Substitutions in a nanobody against an N-terminal domain-containing protein

The target is an N-terminal domain-containing protein, or possibly one domain of it: METQTTEHKELTKREELRELSKIAKMFQNTSCAEMTINEILIEHFYKSEEHKEFKTLHDWNKEGFKVNKGEKAFLIWGKPKKNQKNENPDKQEPEDETEFYPICFLFSNAQVTKK

The starting nanobody, numbered sequentially along its chain, is: QVQLVESGGGLVQAGGSLRLSCAASGFTVSDNYMGWYRQAPGKQRELVAAITIGGDTVYADFVKGRFTISRGNAKNTVYLQMNSLSVEDTAVYYCATILYSEDDDWRYRYWGQGTQVTVSS

All structures and outcomes here come from computational prediction of the interface, not from measurement.

What does R107Y+Y108W do to the starting template? In the binder's CDR3, Arg107 forms a salt bridge with target Glu16 and pairs backbones with Leu11, while Tyr108 lies along target His8, Lys9 and Glu10. Predicted binding is greatly reduced. The variant cannot be placed reliably on the target, so there are no contacts to interpret, and neither substitution can be blamed alone.

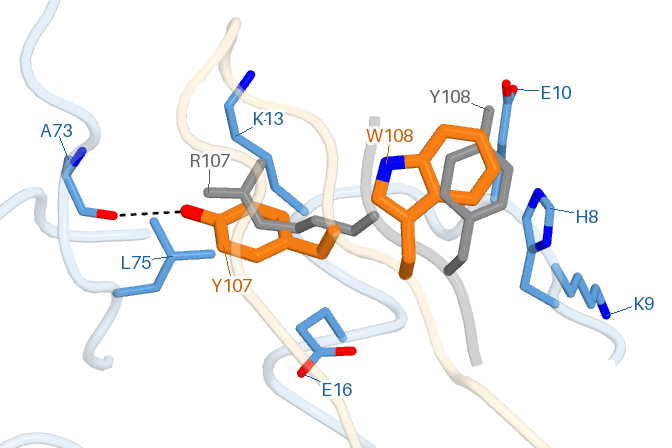
R107Y+Y108W, with old side chains in gray, new ones in orange and target residues, including His8, Glu10 and Glu16, in blue. Dashes in these pictures mark polar contacts in a single prediction; some don't hold up in repeat predictions, and the text doesn't count them.

Binder Tyr100 rests against target Lys72, so does removing its hydroxyl with Y100F matter? Predicted binding is essentially unchanged, and the template stays. Phe100 finds no consistent partner, which suggests that the Lys72 contact contributes little here.

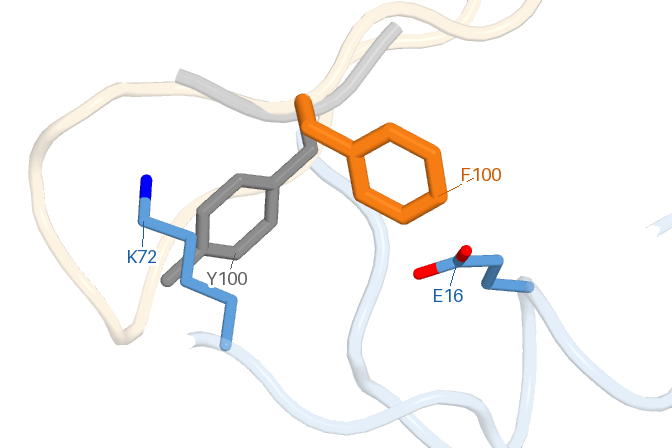
Y100F beside target Glu16 and Lys72.

How does Y110W fare, enlarging a CDR3 ring that touches target Thr6 and His8? It comes out about level and is not kept. Tryptophan touches the same residues, so its extra surface apparently adds nothing useful.

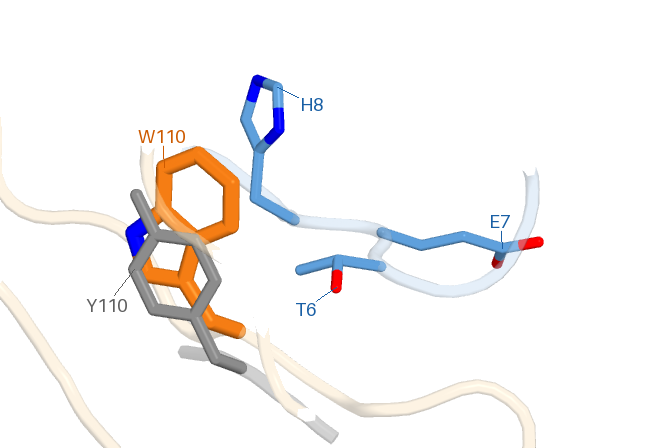
Y110W with target Thr6, Glu7 and His8.

In CDR2, binder Val58 sits against Met26 and Phe27 on a target helix. What follows from V58Y? The modelled interface deteriorates sharply. No dependable binding arrangement emerges, perhaps because a hydrophobic spot that accommodates valine has no room for tyrosine.

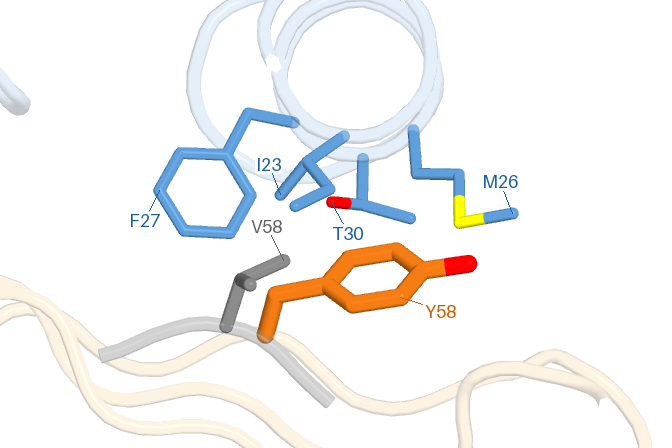
V58Y among target Ile23, Met26, Phe27 and Thr30.

What happens when W106K replaces a CDR3 tryptophan that leans on target Glu10? Predicted binding is improved, and this variant becomes the template. Lys106 keeps the contact and adds a salt bridge to it, while binder Asp105 gains one with target Lys72. The charge pairs may help, but so may simply removing a bulky ring from the loop.

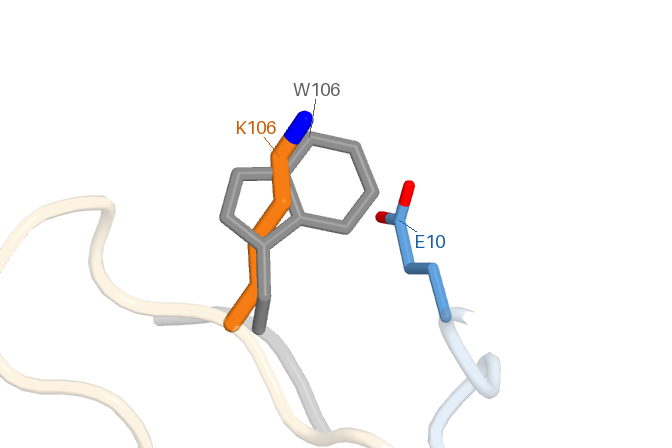
W106K next to target Glu10.

What is the effect of G54S+R109M? Gly54 in CDR2 only grazes target His44, whereas Arg109 in CDR3 pairs backbones with target Lys9, touches Leu11 and forms a salt bridge with Glu19. The variant comes out ahead in the prediction, and both substitutions enter the template. Ser54 hydrogen-bonds to target His44, and Met109 gives up the salt bridge but retains the other contacts. Binder Trp111 also gains contact with target His8 and Lys9. Either substitution could be responsible, though the salt bridge appears dispensable.

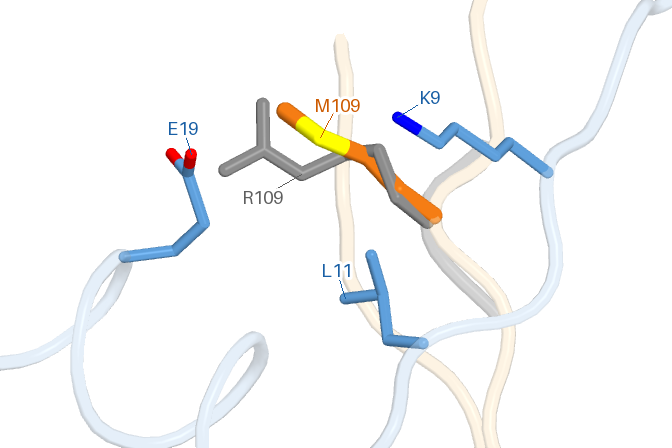
R109M with target Lys9, Leu11 and Glu19.

Binder Tyr110 still covers target Thr6 and His8, so what does Y110D bring? This variant is expected to be a weaker binder. Asp110 hydrogen-bonds to target His8 but leaves Thr6, and neighbouring binder Trp111 loses its recent gains. A short, charged side chain probably packs too poorly here, even with a new salt bridge between binder Arg45 and target Glu7.

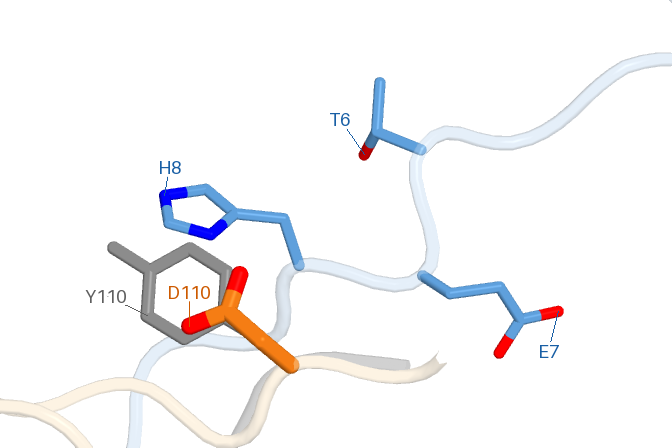
Y110D near target Thr6, Glu7 and His8.

How does R107W compare, exchanging the arginine that bonds to target Leu11 and Glu16 for a neutral aromatic? It falls far behind in the prediction. Trp107 preserves the backbone bond and touches Glu16, but the salt bridge is gone, as is the contact of binder Ile98 with that glutamate. An indole seems a poor stand-in for arginine's polar tip beside this acid.

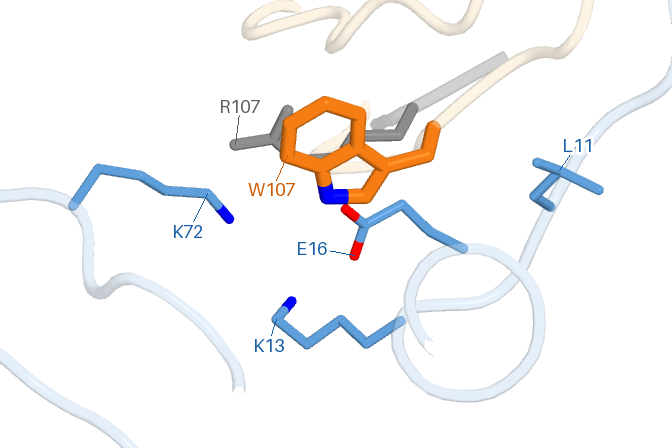
R107W amid target Leu11, Lys13, Glu16 and Lys72.

Thr57 in CDR2 makes only glancing contact with target Phe27. Does T57A make a difference? The modelled interface improves, and Ala57 is carried forward. Alanine is just as marginal to the interface, so the contacts do not explain the gain.

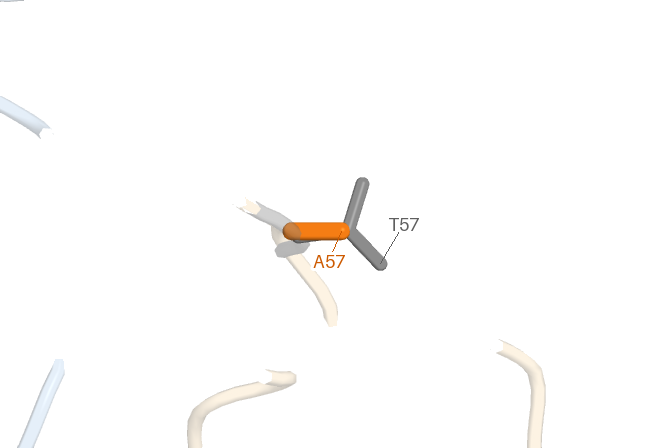
T57A, with no target residue near enough to be drawn.

What about I53Y, at a CDR2 residue that pairs backbones with target His44 and rests on Phe45? The result is a poorer predicted binder. Tyr53 still meets Phe45 and hydrogen-bonds to the backbone of target Lys47, but the backbone pairing disappears, along with a hydrogen bond from binder Ser54 to His44. The larger ring may pull the loop out of position.

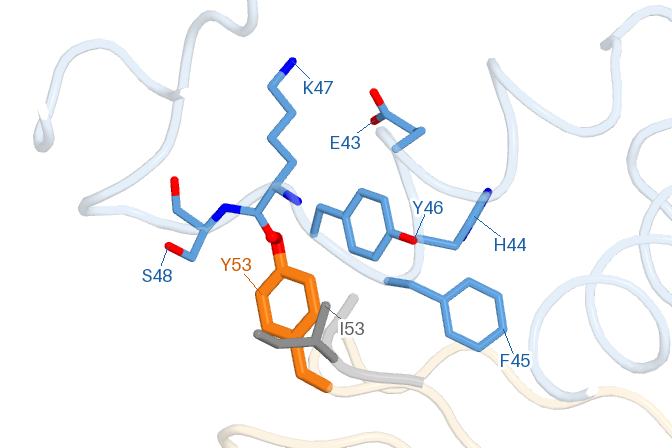
I53Y alongside target His44, Phe45 and Lys47.

Binder Lys106 forms a salt bridge with target Glu10, so where does K106S lead? Predicted binding is improved, and the template now takes Ser106. Serine scarcely reaches Glu10, but the surrounding contacts shift. Binder Tyr100 moves from target Lys72 to hydrogen-bond with Glu16, and Lys72 trades its salt bridge with binder Asp105 for a backbone hydrogen bond with binder Ser101. Across tryptophan, lysine and serine, smaller size may matter more than charge, by letting CDR3 settle differently.

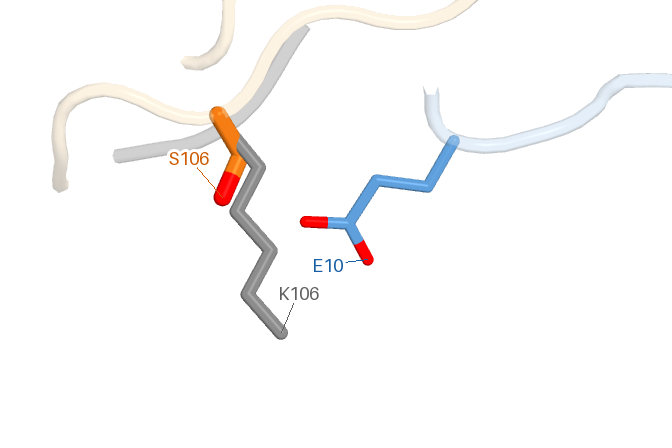
K106S beside target Glu10.

Ile98 in CDR3 nestles against target Leu11, Glu16 and Glu19. How does the polar substitution I98N do among these partly acidic neighbours? The modelled interface deteriorates. Asn98 hardly reaches the target, and hydrogen bonds from binder Tyr37 to target Glu19 and from binder Tyr100 to target Glu16 are lost. Isoleucine probably supplies nonpolar packing between the target's strand and helix that supports those bonds.

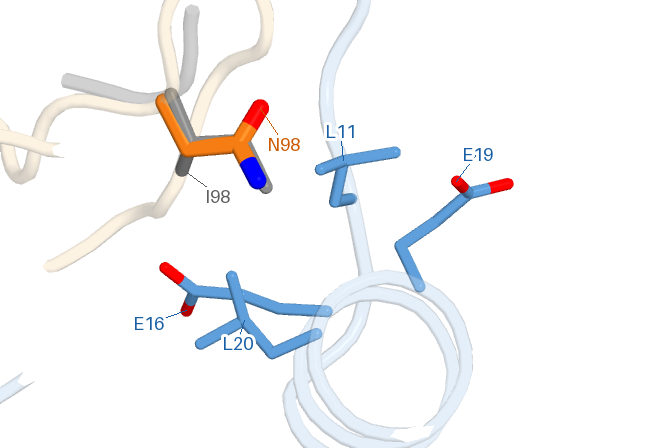
I98N with target Leu11, Glu16, Glu19 and Leu20.

What comes of R107S+Y108K? In this template Arg107 contacts target Leu11, Lys13 and Glu16, and Tyr108 spans target His8 to Glu10. Predicted binding is reduced. Ser107 keeps the backbone bond and hydrogen-bonds to target Glu16 and Lys72, while Lys108 touches the same residues as tyrosine did. The cost could lie in the missing salt bridge, the missing ring or both.

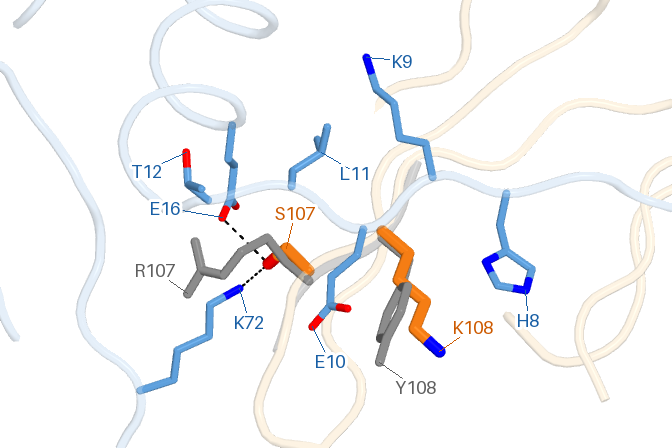
R107S+Y108K with target residues including His8, Glu10, Leu11, Glu16 and Lys72.

And Y108K alone, replacing only the ring that lies along target His8, Lys9 and Glu10? It comes out behind the template in the prediction. Lys108 misses target Lys9, and binder Tyr100 and Ser101 lose their hydrogen bonds to the target. A flat ring likely covers this strand better than a flexible chain, and its loss could account for the preceding result.

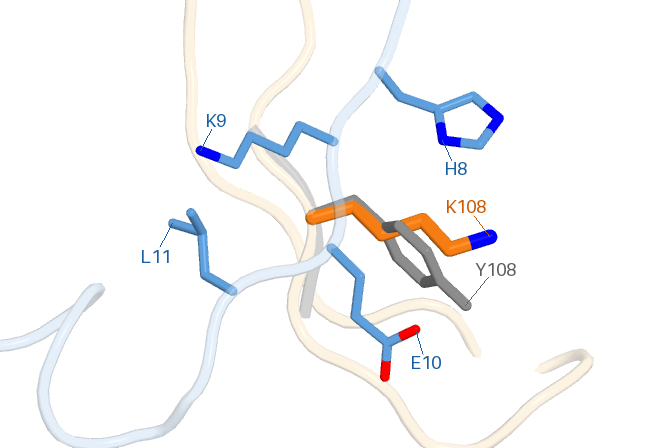
Y108K along target His8, Lys9, Glu10 and Leu11.

Asp104 in CDR3 makes a backbone hydrogen bond with target Lys72. Does changing its side chain through D104Y matter? A weaker binder is predicted. Tyr104 lies against Lys72, but the hydrogen bonds from binder positions 101 and 104 to that lysine vanish, as does a salt bridge between binder Asp105 and target Lys13. A small acid may better maintain the loop's shape near these lysines.

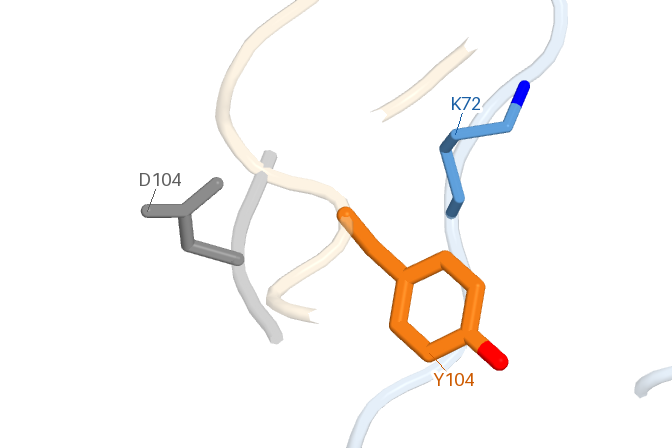
D104Y next to target Lys72.

What if Y110L puts an aliphatic side chain where tyrosine meets target Thr6 and His8? Predicted binding stays about the same, and the template keeps tyrosine. Leu110 holds both contacts. With tryptophan also tolerated and aspartate disfavoured, the position seems to need hydrophobic bulk, aromatic or otherwise.

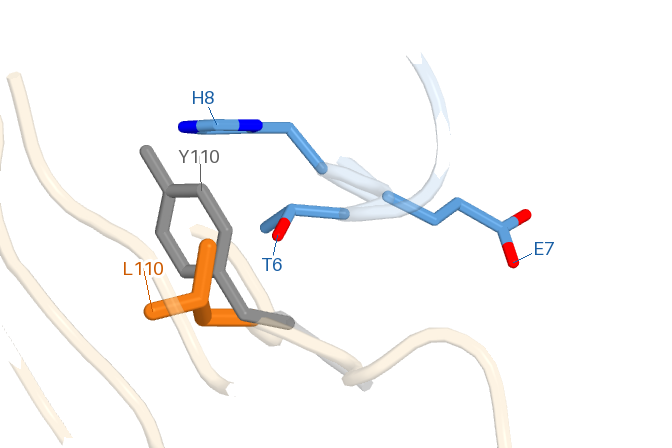
Y110L beside target Thr6, Glu7 and His8.

How does the charge-preserving R107K fare, given that binder Arg107 lies against target Leu11 and Lys13 and forms a salt bridge with Glu16? It is a much poorer predicted binder. Lys107 retains the salt bridge and backbone bond but loses the packing against Leu11 and Lys13. Farther away, binder Ile53 lets go of target His44 and Phe45, and binder Tyr33 of target Leu20. Charge alone is apparently insufficient, and arginine's reach and flat guanidinium group may matter. The contacts do not explain why the serine-containing pair suffers less.

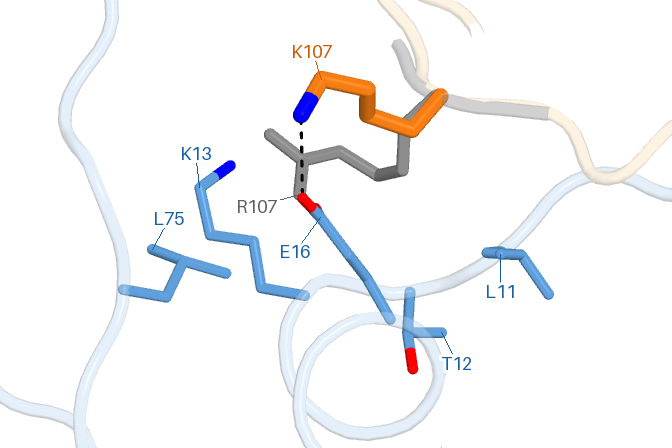
R107K among target Leu11, Thr12, Lys13, Glu16 and Leu75.

The best design carries G54S+T57A+W106S+R109M and is expected to be a much stronger binder than the start: QVQLVESGGGLVQAGGSLRLSCAASGFTVSDNYMGWYRQAPGKQRELVAAITISGDAVYADFVKGRFTISRGNAKNTVYLQMNSLSVEDTAVYYCATILYSEDDDSRYMYWGQGTQVTVSS

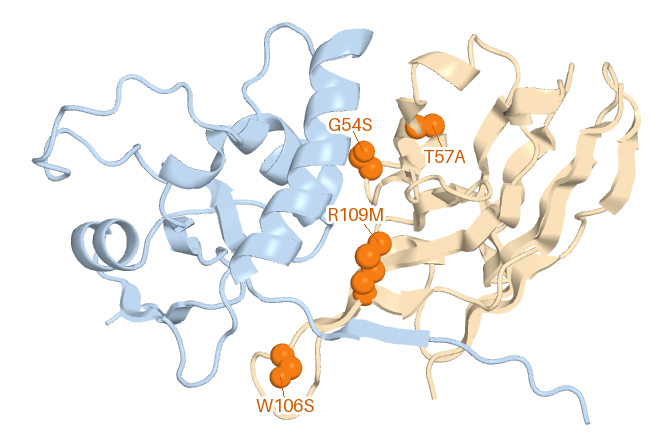
The whole final complex, with the target in pale blue, the binder in pale orange and side chains that differ from the start as orange spheres.

For this target, the predictions favour a binder whose positions 107, 109 and 111 pair backbones with the target strand at Leu11, Lys9 and Glu7. Along that stretch of the binder they prefer arginine at 107, facing target Glu16, tyrosine at 108 and a sizeable hydrophobic side chain at 110, with methionine acceptable at 109. Earlier in CDR3 they favour nonpolar isoleucine at 98, aspartate at 104 and a small residue at 106.

CDR2 covers a second patch, around target Met26, Phe27, His44 and Phe45. Here the best predicted binder has aliphatic Ile53 and Val58, a small Ala57 and a hydrogen-bonding Ser54, although that serine is never tested alone. The predictions argue against tyrosine at binder positions 53, 58 and 104, against short polar residues at 98 and 110, against lysine at 108, and against replacing Arg107, even with another positive charge.